Nanobody variants against the laf1 SWIRM domain

The target is the SWIRM domain of Schizosaccharomyces pombe laf1.

Target sequence: LRSEWKGPPLDLSNDENRHLLHPAELQLAATLRLPCLVYLDNKRRIFAEWHNRRTQGLSFRKTDAQRASRVDVNKASRLWKAFHDEGFFDD

Starting nanobody, numbered sequentially along the chain: QWQLVESGGGLVQAGGSLRLSCTASGFTLDNYDIGWYRQTAGNEREWVAFIIGRVATVYADSVKGRFTISRDNAKNTVYLQMNSLKPEDTAVYYCAARVFERRRYSWGQGTPVTVSS

A model of the two together, with the target as the first chain:
Amino acid sequence: LRSEWKGPPLDLSNDENRHLLHPAELQLAATLRLPCLVYLDNKRRIFAEWHNRRTQGLSFRKTDAQRASRVDVNKASRLWKAFHDEGFFDD
Amino acid sequence: QWQLVESGGGLVQAGGSLRLSCTASGFTLDNYDIGWYRQTAGNEREWVAFIIGRVATVYADSVKGRFTISRDNAKNTVYLQMNSLKPEDTAVYYCAARVFERRRYSWGQGTPVTVSS
Repeated sequence: LRSEWKGPPLDLSNDENRHLLHPAELQLAATLRLPCLVYLDNKRRIFAEWHNRRTQGLSFRKTDAQRASRVDVNKASRLWKAFHDEGFFDD
Repeated sequence: QWQLVESGGGLVQAGGSLRLSCTASGFTLDNYDIGWYRQTAGNEREWVAFIIGRVATVYADSVKGRFTISRDNAKNTVYLQMNSLKPEDTAVYYCAARVFERRRYSWGQGTPVTVSS
């Protein structure tokens, strides 16, 4: 049995906060079925954790992003992957 | 040419307040993640506060409750309101900006802040 639900992307065309996201981020949020403010809150959490770990000289791993997030582990992992691939954690 | 210019640093006694400004020229801050790092002599830059996606704020634990970051899009400027300053807040403060799909921060020249006891 699958423990996760799958479905079409969330329709964010009427989300009052859609203008706060870059177009590519809006697509990512829709795919992950996250309202725009939920997306931004979790981006903020992951971003803060990455900076804190970098300041301490520690690596930043997928599990660190999962721990920082307030969404399920799968969505947190996909957010981490998207940010990683965009170079957010380079430096 | 894209530039970030910090201002508002200075000497202040512990417990005091300062407001730093970071103004962008040559580009609009609209979609940038933007905020502040600070650096003491001989150390790496440490992050202080950022605005993510125009509205979501994040703070280092050492400054939570004392510092507030905000933005004024009409002035293309980000502010750092620093209250209840402590000697350990002494540093050169740098503004930094990043946009999704770019891999580099843009940095300002820094504005020094000294907090005396």

All structures and changes in binding described here are computational predictions, not laboratory measurements.

1. What do the binder swaps V58Q in CDR2 and E101N in CDR3 do? Result: The variant ranks about level with the start, which remains the working design. The start has no reliable pose for comparison. In the variant, Q58 hydrogen-bonds to target R44 and rests against target A48, while N101 makes a backbone hydrogen bond to target E86.

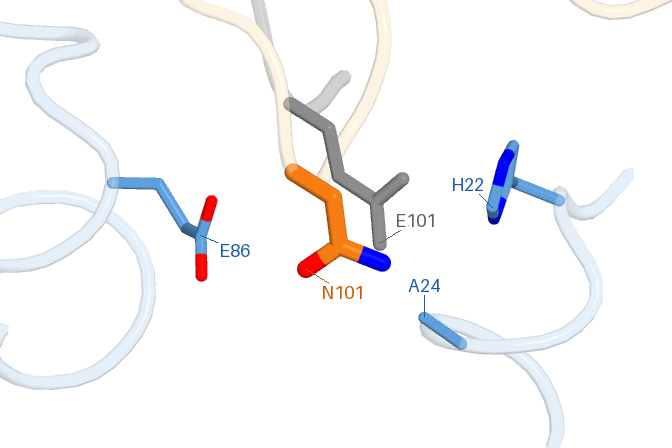
E101N near target H22, A24 and E86, with the old side chain gray, the new one orange and target residues blue. Here and below, any dashes link polar atoms that lie close in one sampled model; a bond that most other predictions lack is treated as absent in the text.

2. How does I52V, in CDR2, compare? Result: The ranking is essentially unchanged, and the start stays. The smaller valine lies against target R44, to no evident advantage.

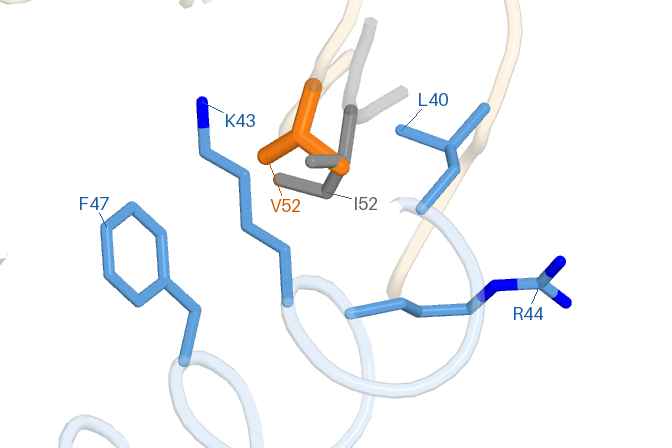
I52V with target L40, K43, R44 and F47.

3. What happens when I52D joins the CDR3 swaps F100D and E101S? Result: This variant ranks lower. Two hydrophobic side chains become acidic, but neither design docks convincingly, so contacts cannot explain the drop.

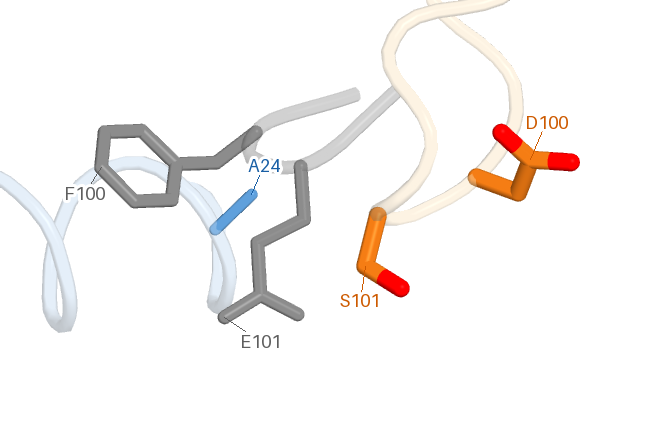
F100D and E101S near target A24, with the old binder overlaid on the new pose.

4. How do F50M and I52H in CDR2 fare alongside E101H? Result: They underperform in silico. The binder's placement is uncertain both before and after, leaving the cause open.

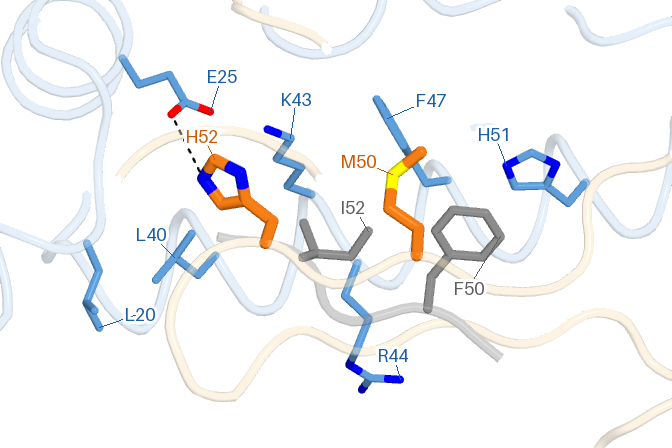
I52H and F50M with target K43, R44, F47 and H51.

5. What about T57H in CDR2 with Y105R in CDR3? Result: The prediction is roughly a tie, and the start is retained. R105 hydrogen-bonds to the backbone of target D90, while H57 finds no consistent partner.

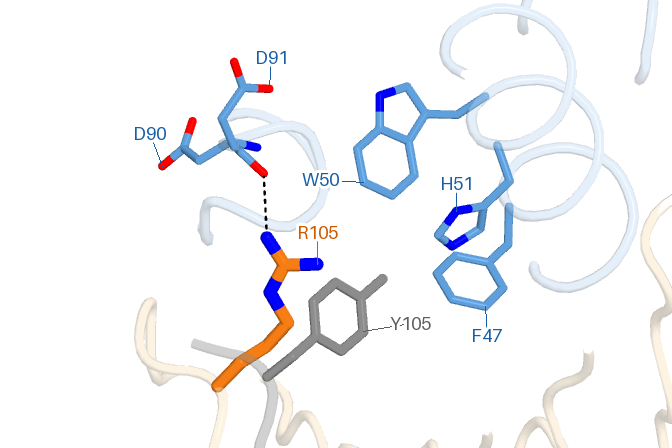
Y105R with target W50, H51, D90 and D91.

6. What follows from A56Y in CDR2 and R98K in CDR3? Result: The variant comes out ahead in the prediction and becomes the working design. It has a credible pose, with Y56 against target helix residues L40, D41 and R44. K98 lies against target F47, W50 and F88 and hydrogen-bonds to the F88 backbone. Tyrosine offers more packing surface than alanine, and lysine's flexible chain may suit the aromatic patch, but neither swap can be credited alone.

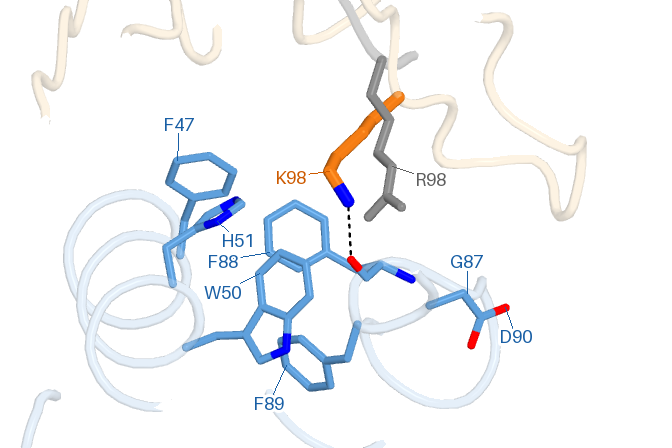
R98K with target F47, W50 and F88.

7. Where do I52V, G53K and F100E leave the design? Result: It scores far below the working design and loses its reliable pose. Beforehand, I52 sits against target K43, R44 and F47, G53 grazes target L20 and L40, and F100 meets target A24, E25, F83 and E86. A glutamate at 100 could be repelled by those two target glutamates, though the other swaps may contribute.

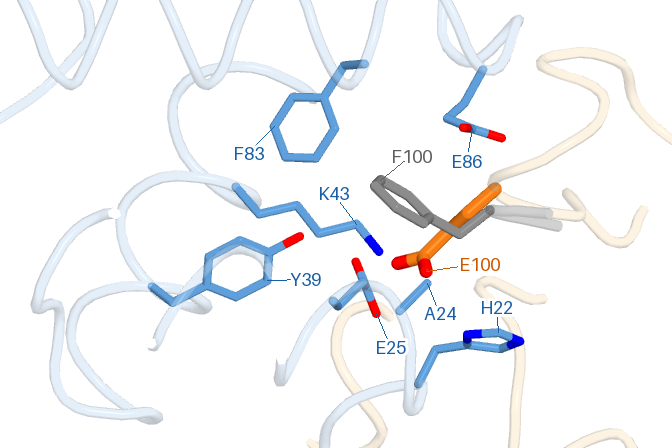
F100E overlaid on the earlier pose, with target E25, F83 and E86.

8. How does the combination F50L, I52L and E101K rank? Result: It ranks lower, with no dependable placement. In the working design, F50 touches target F47, I52 touches target K43, R44 and F47, and E101 touches target H22. With no new contacts to compare, no single swap can be blamed.

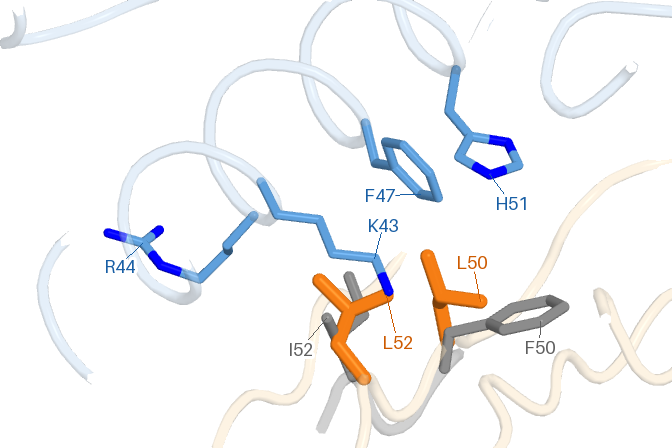
I52L and F50L with target K43, R44, F47 and H51.

9. What does F100W do alone? Result: The variant underperforms in silico. Tryptophan keeps phenylalanine's contacts with target A24, E25, F83 and E86 and adds target H22 and F88. Binder Y32 takes over from E101 against target H22, and binder D33 comes close to the like-charged target E25. The larger ring may shift the binder unfavorably despite touching more residues.

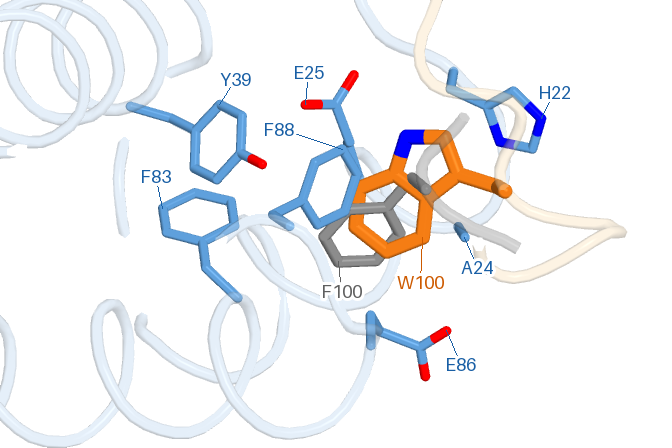
F100W with target H22, E25, F83, E86 and F88.

10. What is the effect of N31Y in CDR1 with G53N and V58I in CDR2? Result: The variant ranks far higher and becomes the working design. N31 touches only target H22, whereas Y31 spans target L21, H22 and P23. Where glycine merely brushes the surface, N53 hydrogen-bonds to target E25, K43 and the L20 backbone, and lies against L40 and K43. Position 58 moves from target R44 and F47 to F47 and A48. Elsewhere, binder W47 gains a hydrogen bond to target T55, and binder F50 replaces Y37 at target H51. The new polar network plausibly helps, but the gain belongs to the swaps jointly.

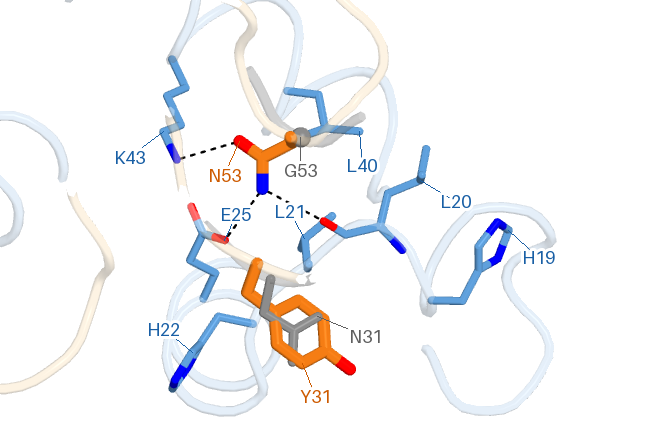
N31Y and G53N with target L20, L21, H22, E25 and K43.

11. How do Y56E in CDR2 and V99W in CDR3 fare? Result: They come out far behind in the prediction, and the pose becomes uncertain. Y56E puts an acid where a ring lies against target L40, R44 and the acidic D41. V99 only skims target H22 and F88, but there may be no room for tryptophan. Either swap could be responsible.

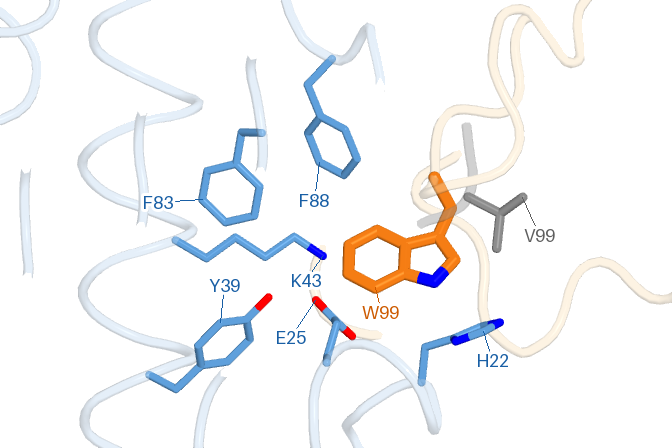
V99W with target H22, E25, K43 and F88.

12. What changes with N53E? Result: The variant scores below the working design. Glutamate still touches target L40 and forms a salt bridge with target K43, but gives up asparagine's hydrogen bonds to target E25 and the L20 backbone. Its charge also sits near E25. A neutral amide, able to donate and accept hydrogen bonds, probably suits this mixed-charge site better.

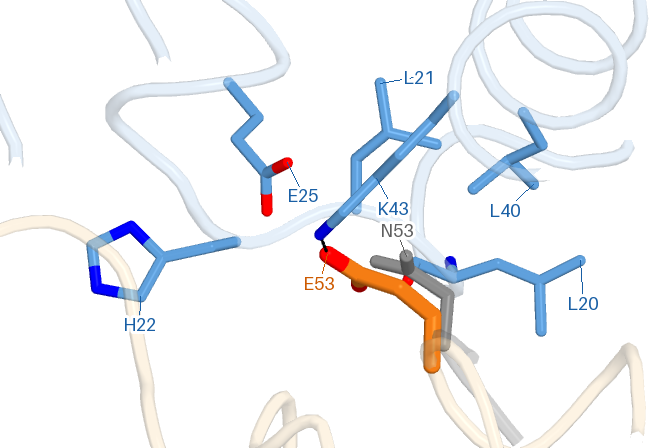
N53E with target L20, E25, L40 and K43.

13. What about D33W in CDR1 together with K98L? Result: The pair ranks far lower. Position 33 trades a salt bridge with target K43 for packing against target F47 and F88. L98 still touches target F88 but lacks lysine's hydrogen bond to its backbone. Other losses include the salt bridge from binder E44 to target R54 and binder F100's contact with target F83. The added hydrophobic surface apparently cannot replace the polar links.

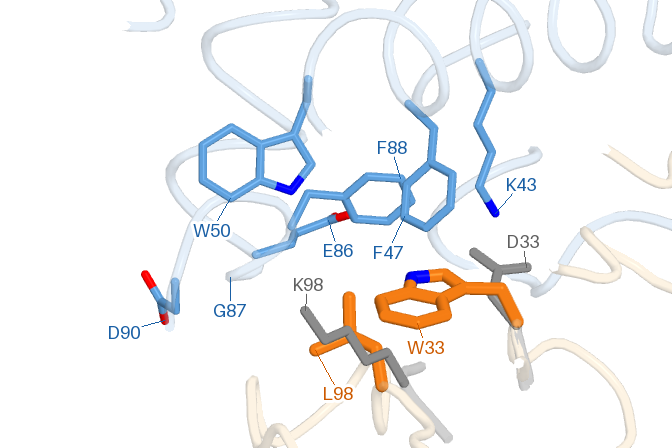
K98L and D33W with target K43, F47 and F88.

14. How does R103N, in CDR3, compare? Result: It comes out behind in the prediction. Arginine rests on target G87, whereas the shorter asparagine only grazes target E86, G87 and D90. Binder I58 also loses target F47, and binder E101 loses its backbone hydrogen bond to target E86. Length and positive charge may both matter beside this acidic stretch.

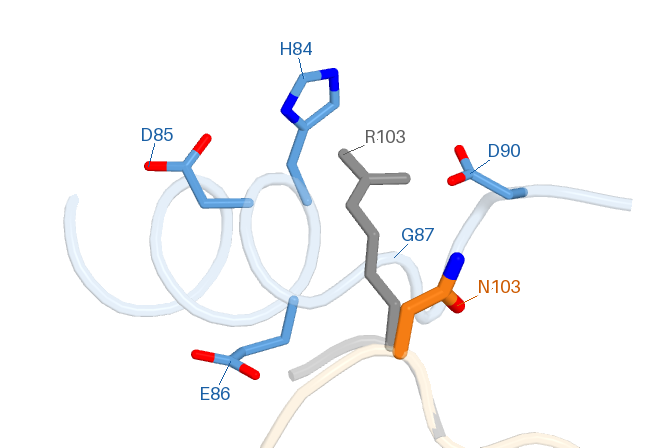
R103N with target D85, E86, G87 and D90.

15. What do Y31F, I52Q and R103E do together? Result: They underperform by a wide margin in silico, leaving no trustworthy pose. The original residues contact target L21 to P23 (Y31), K43, R44 and F47 (I52), and G87 (R103). Reversing a charge near target acids or making position 52 polar could be costly, but the effects cannot be separated.

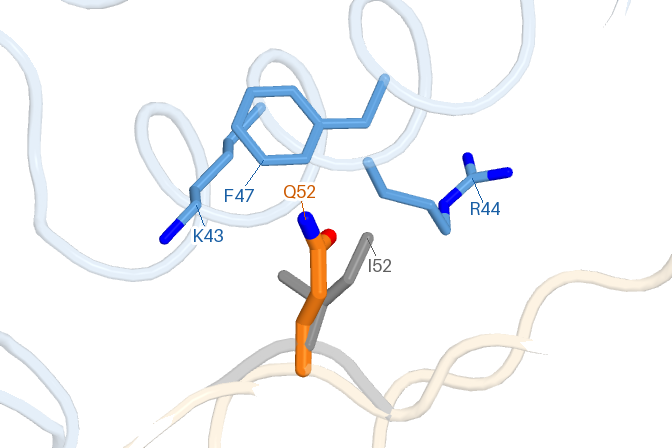
I52Q overlaid on the earlier pose, with target K43, R44 and F47.

16. Where does a variant with Y31N, V55S and Y56V rank? Result: It ranks lower. Position 31 loses its hold on target L21 to P23, position 55 keeps only a glancing touch on target L20, and position 56 retains target R44 but loses L40 and D41. Binder Y105 gains target W50, while binder W47 and K98 lose hydrogen bonds. Reduced packing by the smaller side chains is a likely cause.

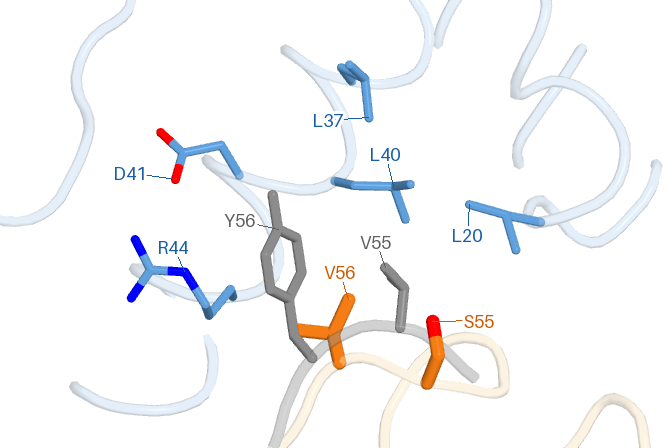
Y56V and V55S with target L20, L40, D41 and R44.

17. What happens with I52L, N53G and the CDR3 swap R102Q? Result: The variant scores far below the working design. L52 keeps isoleucine's contacts with target K43, R44 and F47, and position 102 loses only a faint touch on target E86. Glycine, however, forfeits N53's hydrogen bonds to target L20, E25 and K43, making it the leading suspect. Binder F50 also loses target H51, and binder R54 its hydrogen bond to the target H19 backbone.

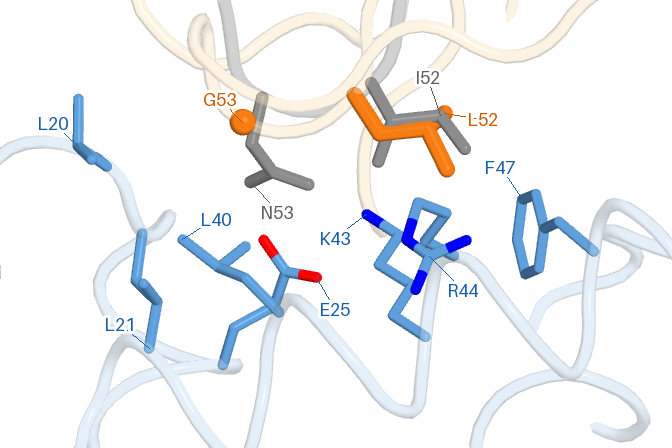
I52L and N53G with target L20, E25, K43, R44 and F47.

18. What does I52L do alone? Result: It far outperforms the working design in silico and is carried forward. Leucine keeps target R44 and F47 but leaves K43, and binder Y56 leaves target D41. Binder K98 moves its hydrogen bond from the backbone of target F88 to that of E86 and meets target G87, while binder Y105 now bonds to the F88 backbone. Leucine's different branching may let CDR3 settle better. This suggests that the companion swaps account for the drop in variant 17.

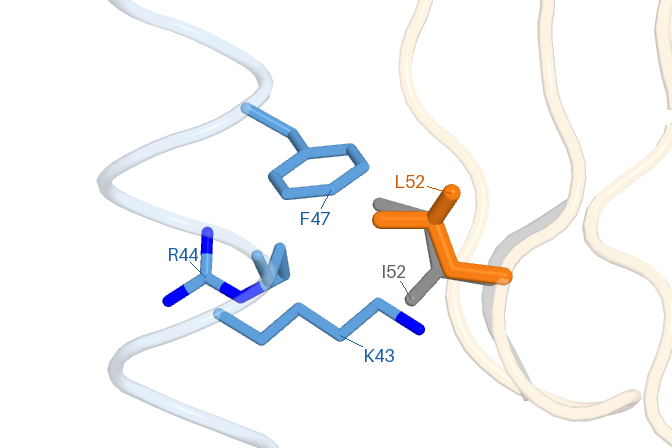
I52L with target K43, R44 and F47.

19. How does R54T, in CDR2, fare? Result: It comes out far behind in the prediction. Arginine lightly brushes target H19 and L20, and threonine only L20. Binder Y31 gains target L20, but binder Y37 loses a hydrogen bond to target D91 and binder K98 leaves target G87. These modest changes do not explain so large a drop.

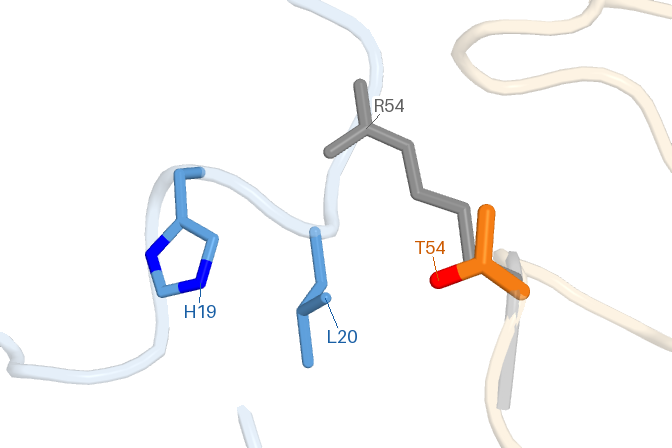
R54T with target H19 and L20.

The best design overall is variant 18, which ranks far higher than the start and carries N31Y, I52L, G53N, A56Y, V58I and R98K.

Final sequence: QWQLVESGGGLVQAGGSLRLSCTASGFTLDYYDIGWYRQTAGNEREWVAFILNRVYTIYADSVKGRFTISRDNAKNTVYLQMNSLKPEDTAVYYCAAKVFERRRYSWGQGTPVTVSS

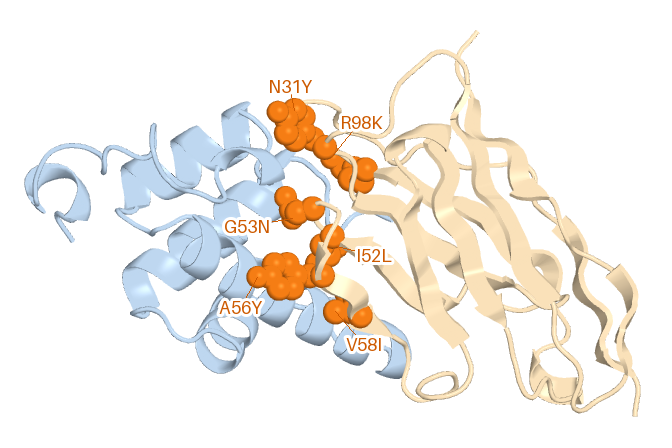
The final complex, with the target pale blue, the binder pale orange and side chains that differ from the start as orange spheres.

The predictions favor a CDR2 that lays hydrophobic side chains along the target helix from L40 to A48: leucine at 52, tyrosine at 56 and isoleucine at 58, though only leucine's benefit is isolated. They also favor a neutral asparagine at binder 53, bridging target E25 and K43. In CDR1, the preferred design has tyrosine at 31 over target L21 to P23 and aspartate at 33 paired with target K43.

In CDR3, the predictions favor phenylalanine over tryptophan at 100 and a long, positive arginine at 103, which forms a salt bridge with target D90 in the final model. Binder K98 and Y105 hydrogen-bond to the target backbone at E86 and F88, and framework Y37 and W47 to target D91 and T55.

For predicted binding, avoid glutamate at binder 53 and threonine in place of binder R54, however slight that arginine's contacts look. On the weaker evidence of combined swaps, also avoid acids at binder 56, 100 and 103, glycine at 53, and hydrophobic replacements for D33 and K98.